How can a small helical protein grip a surface that is both greasy and highly charged? This site, on a cytidine deaminase from Alteromonadaceae, centres on a helix where valines and isoleucines lie among arginines and lysines. A binder must cover the hydrocarbon without leaving charged groups cut off from both water and partners. All structures here are computed, and every verdict on binding comes from a prediction of the interface, not from a measurement.

The target sequence is: MINFSVQSIPVVGTITEDTSVHALSCQEKRKIVRRTIVQQRRNRKINLLENLKSAALNAQRHAYAPYSKFKVGAALEANDGNVYYGCNVENAAYPLGQCAEATAIGSMIVQGATSIKQIVIASPTETYCYPCGGCRQKIAEFADKSTPVVMITPDGKSISTTVGELLPQGFTLTPQR

The starting binder, with 63 residues and three helices, is: SEERDFAIAAYYAVQIAQDYGKSGIQDTRNVILQAMDETDEPGDPNIDQMILDDIMKQVKKYF

Predicted starting complex, target first:
């Protein structure tokens, strides 16, 4: 097992342990700073996705599904950097139900954000719960074709796709000024 | 270990500033900002601000 080779942390303007035969050039120092930034970007993206998964699972527990018992949760990251979440809300008249994705989007809009950077959908079964066609259109209204859509299962499996793959050639209109 | 990574970046950012004859906290901040711009792919501005804030917490220990 190979550890990180620079182990001492010298203090500016004080004597430190000599741990190297070769002093680092300015360019080598710059590469280390850049490499650290790139790694931290990756770590932050992983942490954000894990937060979205947790939020989707938490929202799922509150789903109102007395007729089907099919509880779905959703969580999205918006362009304002915030997380919004929702769960399905069934109605005895099934066409009047609301999907989890729609409730999450409603929460986003109420707070003034209008762009989805990614969305996670929590399935109640080990089969991935893809958005229905209507929910794909609702997501696409507020997302780019490349926007990630991640489906998760109770046992921790996940699959990622994009809005464009879910809804190729979706219906669009140009907003009026 | 995230704290260790931030400390390493802070330490070398201070040294880079000193290599150019600079010793201020803002000079060190500018080194980090330039390093963010020099990466092969652009970062998310919100994530980059959080990373910058965390590195600067470590930088402040030198001042």
């Amino acid at each position: 097992m190979i550890n990180f080779s620079v182990q001492s942390i010298p203090v500016v303007g004080t004597i430190t342990e000599d741990t190297s035969v070769h002093a680092l050039s300015c360019q080598e120092k710059r590469k280390i700073v850049r490499r650290t930034i790139v790694q931290q970007r990756r770590n932050r993206k992983i942490n954000l996705l894990e937060n979205l998964k947790s939020a989707a699972l938490n929202a799922q527990r509150h789903a109102y599904a007395p007729y089907s018992k099919f509880k779905v949760g959703a969580a999205l990251e918006a362009n304002d950097g915030n997380v919004y979440y929702g769960c399905n809300v069934e109605n005895a008249a099934y066409p009047l139900g609301q999907c989890a994705e729609a409730t999450a989007i409603g929460s986003m809009i109420v707070q003034g954000a209008t762009s989805i950077k990614q969305i996670v959908i929590a399935s109640p079964t080990e089969t991935y719960c893809y958005p229905c066609g209507g929910c794909r259109q609702k997501i696409a209204e507020f997302a780019d074709k490349s926007t990630p859509v991640v489906m998760i299962t109770p046992d921790g499996k996940s699959i990622s796709t994009t809005v464009g793959e879910l809804l190729p050639q979706g219906f669009t209109l140009t907003p009026q000024r | 270990s995230e704290e260790r990574d931030f400390a390493i970046a802070a330490y070398y950012a201070v040294q880079i500033a000193q290599d150019y004859g600079k010793s201020g906290i803002q000079d060190t901040r500018n080194v980090i900002l330039q390093a963010m711009d020099e990466t092969d792919e652009p970062g998310d501005p919100n994530i980059d601000q959080m990373i910058l804030d965390d590195i600067m917490k470590q930088v402040k220990k030198y001042f």

Each mutant is made from the best design so far, the current lead, and compared with it. Residues belong to the binder unless marked as the target's.

What follows from Ala9 to Gln, Tyr11 to Leu and Gln18 to Lys in helix 1, with Ile32 to Trp in helix 2? The mutant ranks worse. Position 9 still rests against target Thr36, Leu11 grazes target Val6, and Lys18 finds no partner. Trp32 covers target Val33 and Ile37, but the binder moves, pulling Asp5 and Phe6 off target Gln40. Added bulk may disturb the fit.

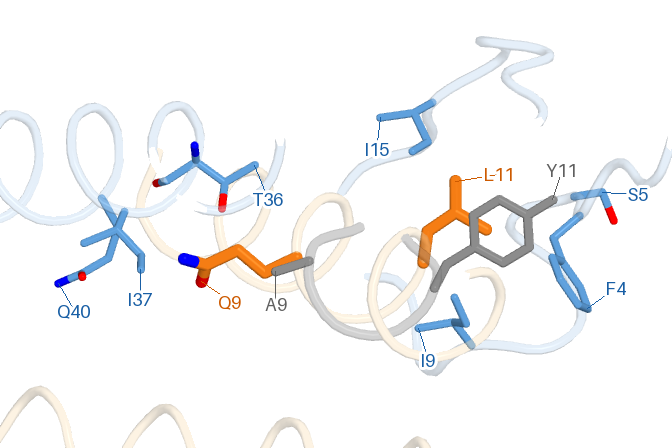
Tyr11 to Leu and Ala9 to Gln near target Phe4, Thr36 and Gln40, with old side chains gray, new ones orange and target residues blue. In every panel, a dashed line is a polar contact in that particular model; the text follows the consensus of the predictions, so the two can differ.

How about Tyr20 to Lys in helix 1 and Asn46 to Asp in helix 3? The ranking is essentially unchanged, and the starting design stays. Lys20 trades contact with target Cys26 for a place near the like charge of target Arg30, while Asp46 brushes target Lys117. Either these peripheral changes matter little or they offset each other.

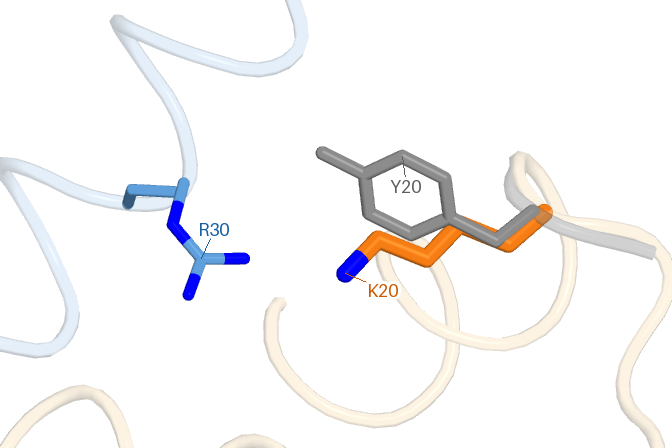
Tyr20 to Lys beside target Arg30.

What of Phe6 to Leu, Ala13 to Leu and Asp19 to Phe in helix 1, with Asp48 to Ser in helix 3? Predicted affinity is lower. The binder resettles, Leu6 only skims target Gln40, and Leu13 has no lasting contact. Phe19 forfeits the salt bridge to target Lys29, and Ser48 reduces the one with target Arg41 to a hydrogen bond. Losing these charge pairs is a plausible cost.

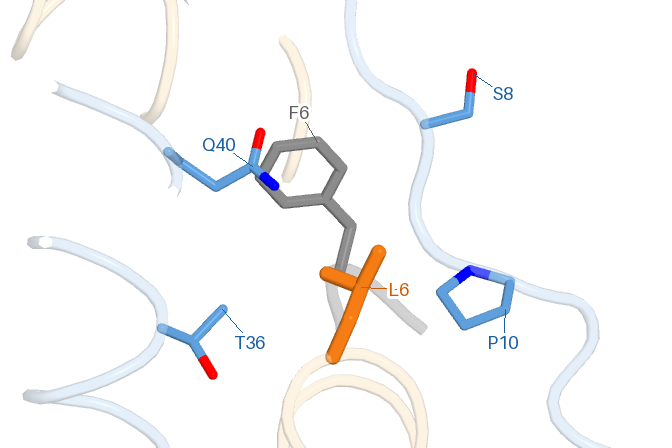
Phe6 to Leu near target Thr36 and Gln40.

How do Phe6 to Trp and Tyr11 to Phe in helix 1 fare alongside Asn46 to Tyr and Asp48 to Tyr in helix 3? They come out far behind in the prediction. Trp6 keeps target Gln40, Phe11 reaches target Phe4, and Tyr46 meets target Ala55 and Tyr85. Tyr48 lies against target Arg41 but cannot pair with its charge, and Met36 loses its backbone hydrogen bond there. Extra aromatic contact apparently does not compensate.

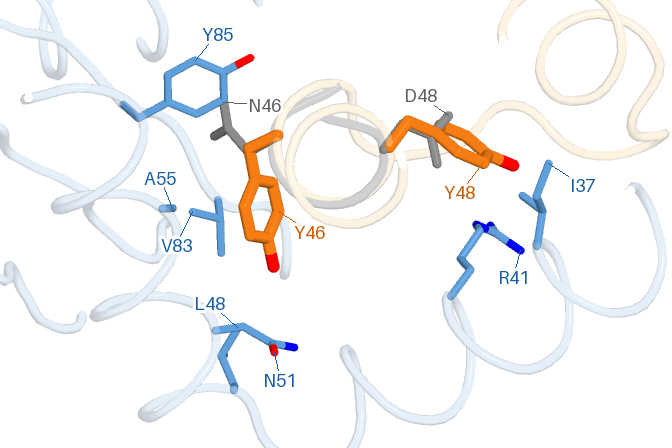
Asn46 to Tyr and Asp48 to Tyr among target Ile37, Arg41, Ala55 and Tyr85.

What happens with Ile32 to Glu in helix 2 and Gly43 to Trp in the following loop? The mutant ranks far worse and cannot be placed reliably. The original residues only graze target Ile37 and Arg41, respectively, so lost contacts explain little. A charge at a greasy position or bulk in a turn might upset the binder's own shape.

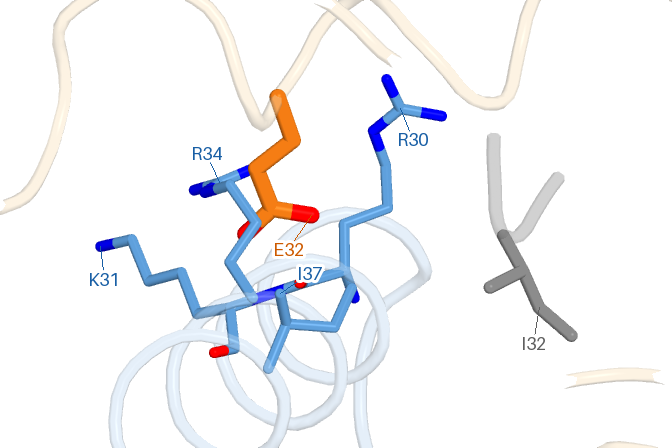
Ile32 to Glu near target Arg30, Arg34 and Ile37.

And Asp5 to Gln and Tyr12 to Asp in helix 1, Ile32 to Val in helix 2 and Thr39 to Met in the loop? Predicted affinity is much lower, with no dependable docking. In the current lead, Asp5 hydrogen-bonds to target Gln40, Tyr12 covers target Leu24, Lys29 and Ile32, and Thr39 hydrogen-bonds to target Arg41. Aspartate probably cannot replace the ring's broad surface, and methionine lacks threonine's hydroxyl.

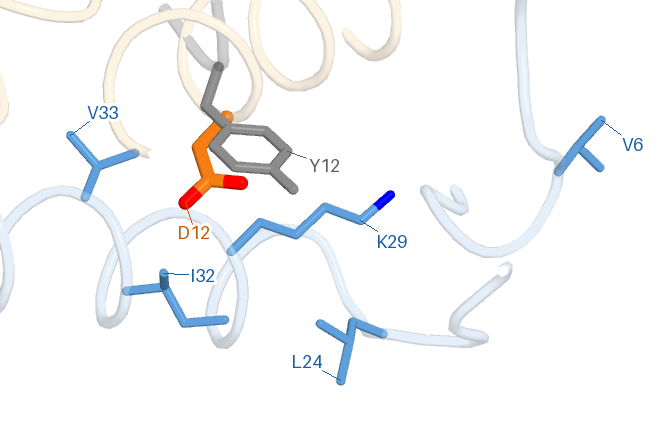
Tyr12 to Asp amid target Leu24, Lys29 and Ile32.

Where do Val14 to Thr and Asp19 to Glu in helix 1, plus Asp48 to Glu and Met50 to Phe in helix 3, leave the design? It falls behind in the prediction. The longer acids keep their bridges to target Lys29 and Arg41, Thr14 stays clear, and Phe50, like methionine, just brushes target Arg44. Ile47 slips off target Arg41, hinting that geometry matters along with charge.

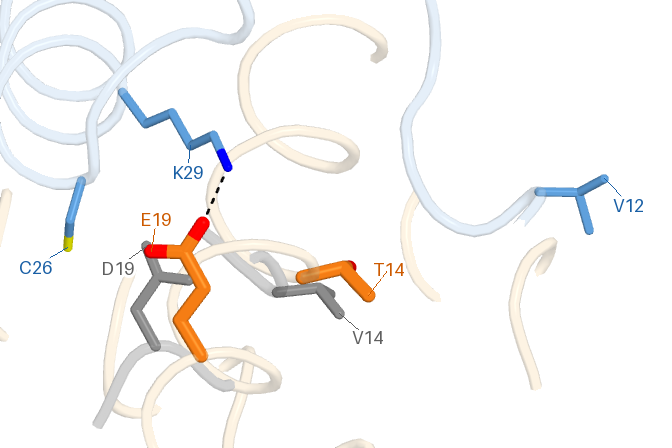
Asp19 to Glu and Val14 to Thr near target Val12, Cys26 and Lys29.

What comes of Tyr11 to Trp in helix 1, Glu41 to Trp in the loop, and Ile51 to Ser and Asp54 to Trp in helix 3? The ranking is far worse, and no trustworthy arrangement emerges. In the current lead, Tyr11 is free, Glu41 makes a backbone hydrogen bond with target Arg41, Ile51 lies against target Gln40 and Arg41, and Asp54 pairs with target Arg44. Removing helix 3's hydrophobic cover and an acid together is a likely cause.

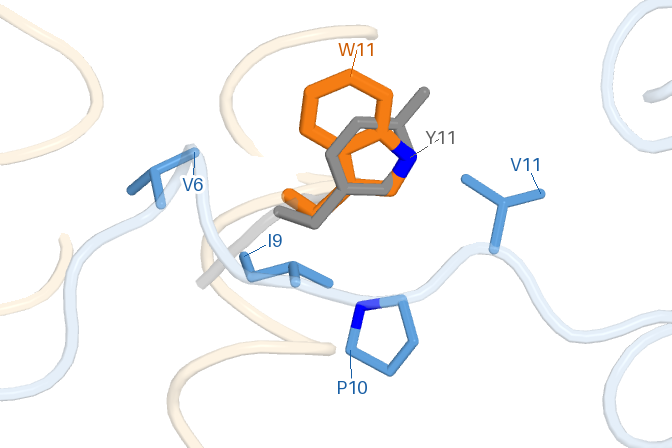
Tyr11 to Trp near target Val6, Ile9 and Pro10.

What about Glu41 to Arg in the loop with Ile55 to Met in helix 3? Predicted affinity is higher, and this mutant becomes the current lead. Position 41 keeps its backbone hydrogen bond, and position 55 remains off the interface. Glu2 takes over target Gln40 from Asp5 and also bonds to target Asn43, while Ile51 gains target Arg44. Any benefit seems indirect.

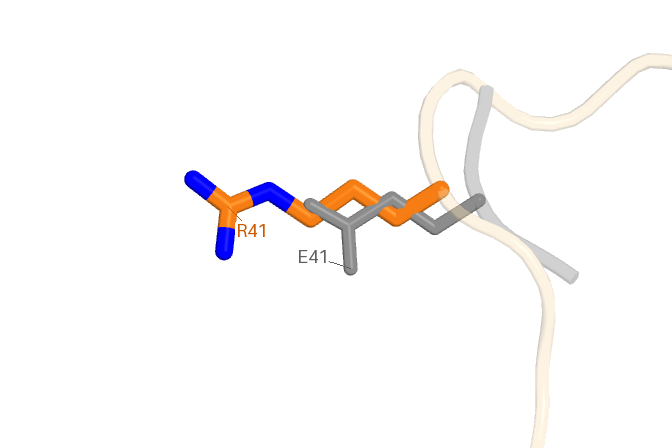
Glu41 to Arg, with no target residue close enough to draw.

How does the design respond to Asp19 to Phe in helix 1 and Asn46 to Arg in helix 3? It ranks worse. Phe19 exchanges the bridge to target Lys29 for contact with target Cys26. Arg46 swaps a hydrogen bond to the backbone of target Asn79 for a bridge to target Glu77. The binder shifts and Asp44 loses target Lys117, so the new contacts may not repay the old.

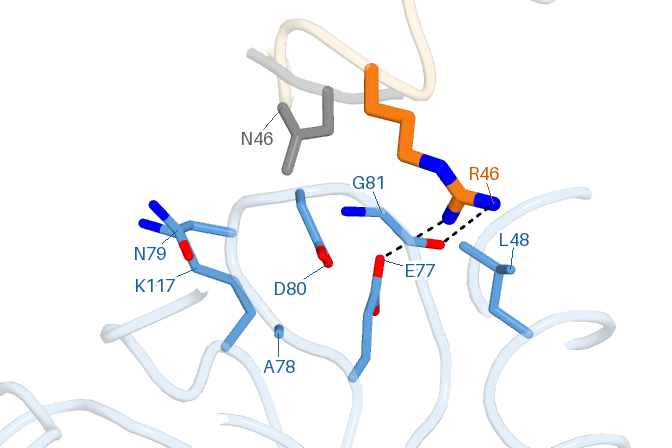
Asn46 to Arg beside target Glu77, Asn79, Gly81 and Lys117.

What results from the loop replacements Gly24 to Ser and Arg41 to Glu, with Met50 to Glu and Gln58 to Glu in helix 3? The mutant comes out ahead in the prediction and is now the current lead, retaining Met55. Glu50 forms a salt bridge with target Arg44, which methionine only grazed. Positions 24 and 58 stay unengaged, and position 41 keeps its backbone bond. The bridge is the likeliest explanation, though greater negative charge overall may also suit this basic surface.

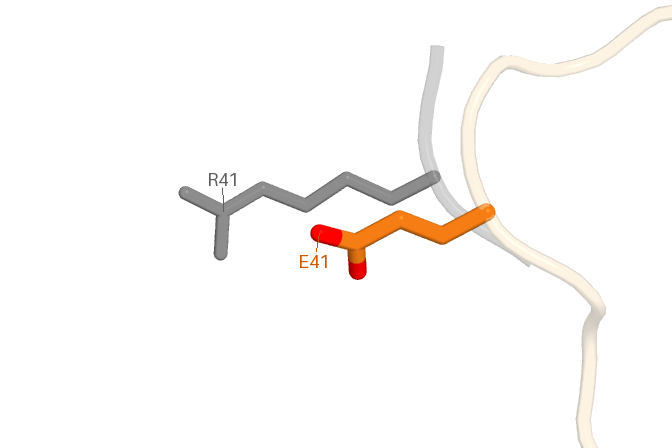
Arg41 to Glu on the binder, with no target residue near enough to show.

And Thr39 to Ser with Glu41 to Arg, both in the loop? Predicted affinity is lower. Ser39 loses threonine's contact with target Val38 and its hydrogen bond to target Arg41, and position 41 loses its backbone bond. Since arginine here belonged to an earlier lead, suspicion falls on threonine's missing methyl group or on the combination.

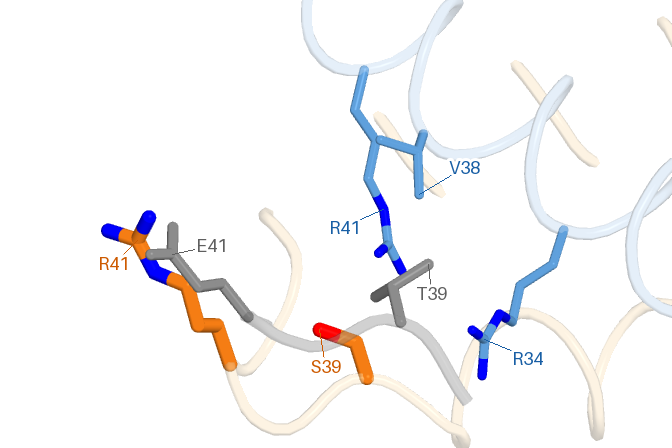
Thr39 to Ser and Glu41 to Arg near target Arg34, Val38 and Arg41.

What is the effect of Glu38 to Leu in helix 2, with Asn46 to Asp, Asp48 to Ile and Glu50 to Gln in helix 3? The mutant ranks much worse. Leu38 leans on target Arg34 but gives up bridges to it and to target Arg30. Ile48 hardly reaches target Arg41, Gln50 keeps only a hydrogen bond to target Arg44, and Asp46 leaves target Asn79. Stripping acids from so many arginines probably dominates.

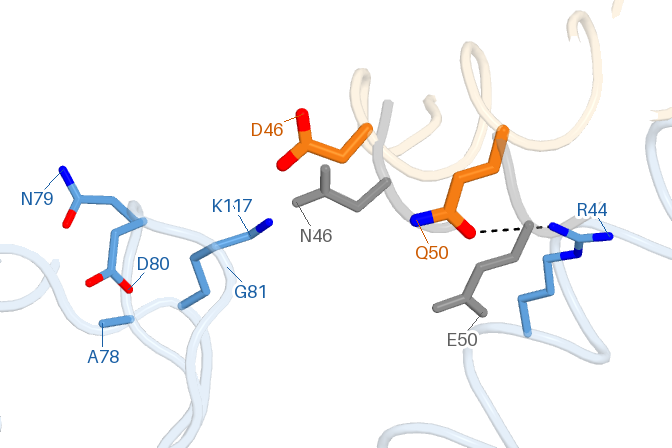
Asn46 to Asp and Glu50 to Gln near target Arg44, Asn79 and Lys117.

How do Asp48 to Glu and Lys61 to Glu, both in helix 3, compare? They rank worse. Glu48 preserves the bridge to target Arg41, and position 61 loses a faint touch on target Val6. The hydrogen bonds of Glu41 to target Arg41 and Asn46 to target Asn79 disappear, perhaps because the longer acid displaces its neighbours.

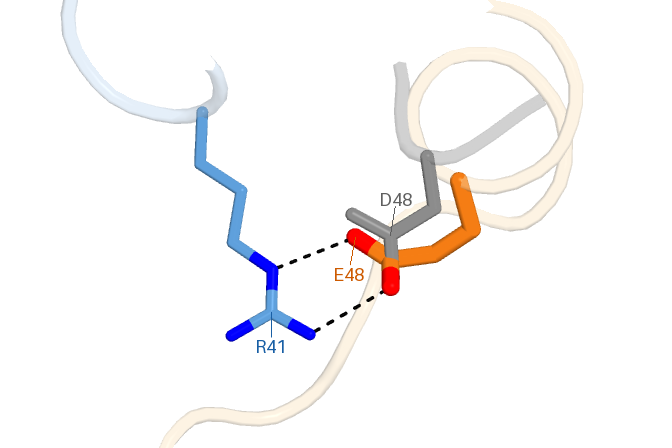
Asp48 to Glu beside target Arg41.

What about Met36 to Val in helix 2 and Gly43 to Ser in the loop? The pair comes out behind in the prediction. Val36 still meets target Ile37, and Ser43 grazes target Arg41 as glycine did. However, positions 36 and 41 lose their backbone bonds to that arginine, suggesting an altered loop shape.

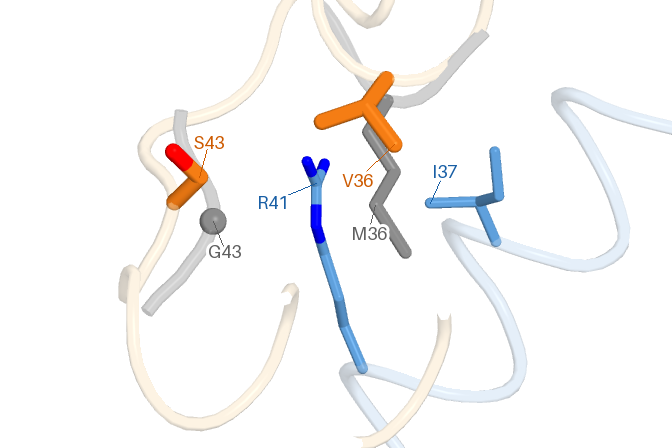
Met36 to Val and Gly43 to Ser near target Ile37 and Arg41.

What if Asp19 to Phe in helix 1 accompanies Asp48 to Glu in helix 3? Predicted affinity drops. Glu48 keeps its bridge, but Phe19 again abandons target Lys29 for target Cys26. The binder moves, and Glu2 trades its hydrogen bonds for a bridge to target Arg44. A ring seems a poor exchange for the acid at 19.

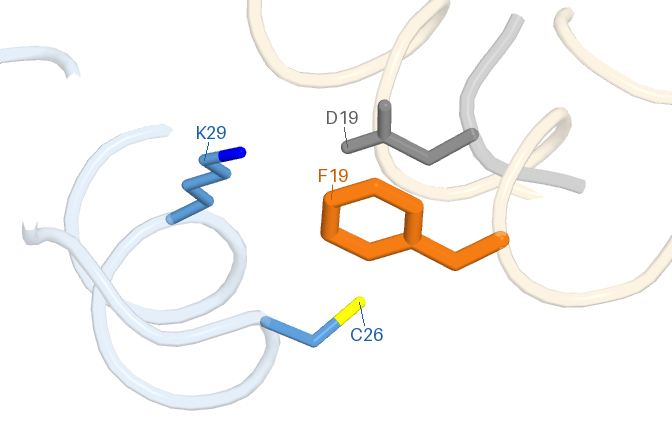
Asp19 to Phe near target Cys26 and Lys29.

How do Glu2 to Gly, Phe6 to His and Ala7 to Tyr in helix 1 fare with Ile32 to Lys in helix 2? They rank far worse, leaving the binder's position uncertain. Glycine removes the side chain that bonded target Gln40 and Asn43, His6 offers target Gln40 a more polar ring, and Tyr7 adds bulk near target Phe4. Charge at 32 is again a suspect, although no mutant isolates it.

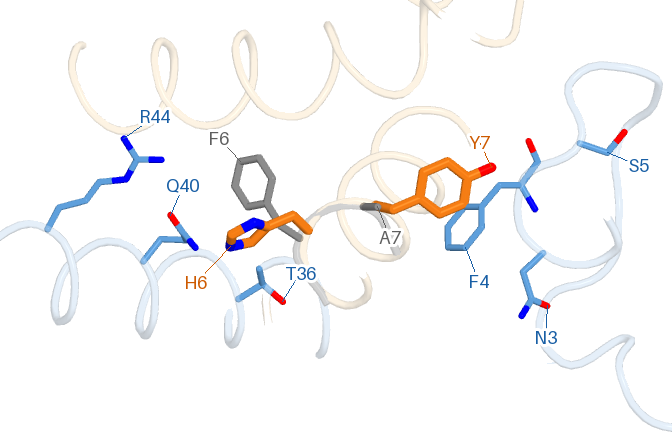
Phe6 to His and Ala7 to Tyr near target Phe4, Thr36 and Gln40.

What follows from Glu2 to Gln, Ala7 to Thr and Ala9 to Asn in helix 1, with Asp44 to Asn in the loop? Predicted affinity is far lower. The binder repositions, Gln2 only skims target Gln40 and Asn43, and Thr7 drifts from target Phe4. Asn9 gains a hydrogen bond to target Thr36. Asn44 turns a like-charge encounter with target Glu77 into a hydrogen bond but loses the bridge to target Lys117. The new bonds apparently cannot offset the losses.

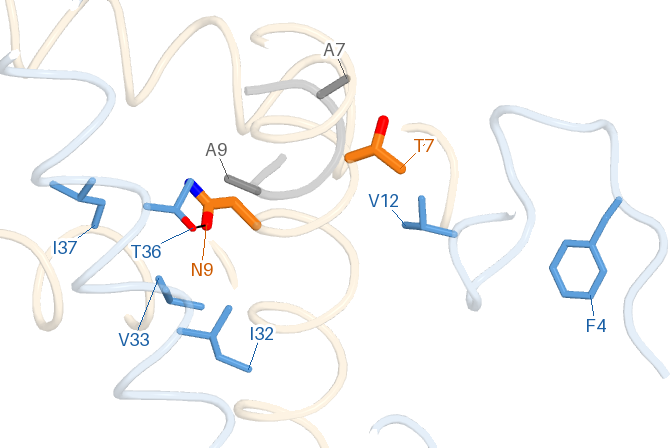
Ala9 to Asn and Ala7 to Thr near target Phe4, Val33 and Thr36.

And Gln18 to Glu in helix 1, Pro42 to Ser in the loop, and Asp48 to Glu and Tyr62 to Asn in helix 3? The mutant ranks worse. Glu18 stays unengaged, Ser42 loses proline's light touch on target Arg41, and Glu48 keeps its bridge. Asn62 gives up the ring's contact with target Phe4, which may contribute, as may a looser loop.

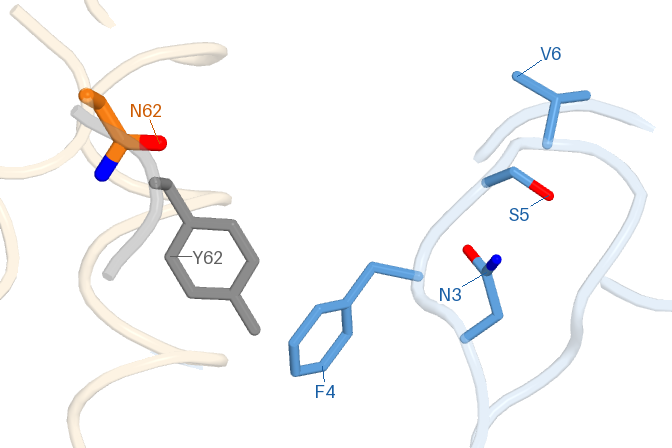
Tyr62 to Asn near target Phe4 and Val6.

The best design overall carries Gly24 to Ser, Met50 to Glu, Ile55 to Met and Gln58 to Glu. It ranks far better than the start, and its predicted interface is confident.

Its sequence is: SEERDFAIAAYYAVQIAQDYGKSSIQDTRNVILQAMDETDEPGDPNIDQEILDDMMKEVKKYF

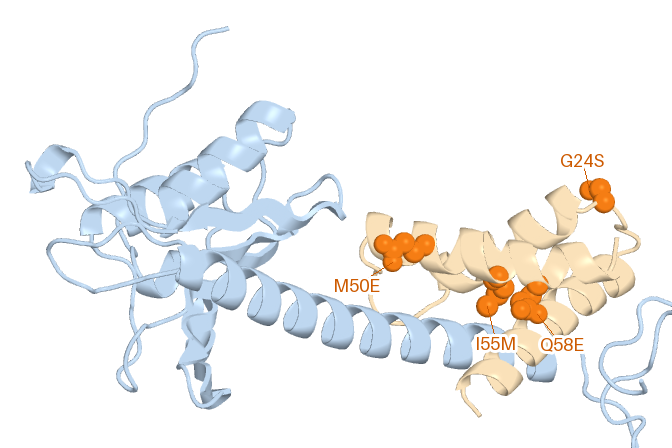
The final complex, with the target pale blue, the binder pale orange and side chains that differ from the start as orange spheres.

What, then, does this target want? Since replacements always come in groups, the lessons are inferences. The predictions favor acids facing its basic residues: Asp19 for target Lys29, Glu38 for target Arg30 and Arg34, Asp48 for target Arg41, Glu50 and Asp54 for target Arg44, and Asp44 for target Lys117. They favor rings at 6, 12 and 62, a small Ala9 against target Thr36, and hydrophobic Met36, Ile47 and Ile51 along the target helix. Glu2 supplies hydrogen bonds, while Thr39 and the loop backbone hold target Arg41.

The predictions argue against trading paired acids for greasy side chains, putting charge at 32 or reshaping the loop. Even length seems to count, since every mutant with glutamate at 48 ranks worse despite keeping the salt bridge.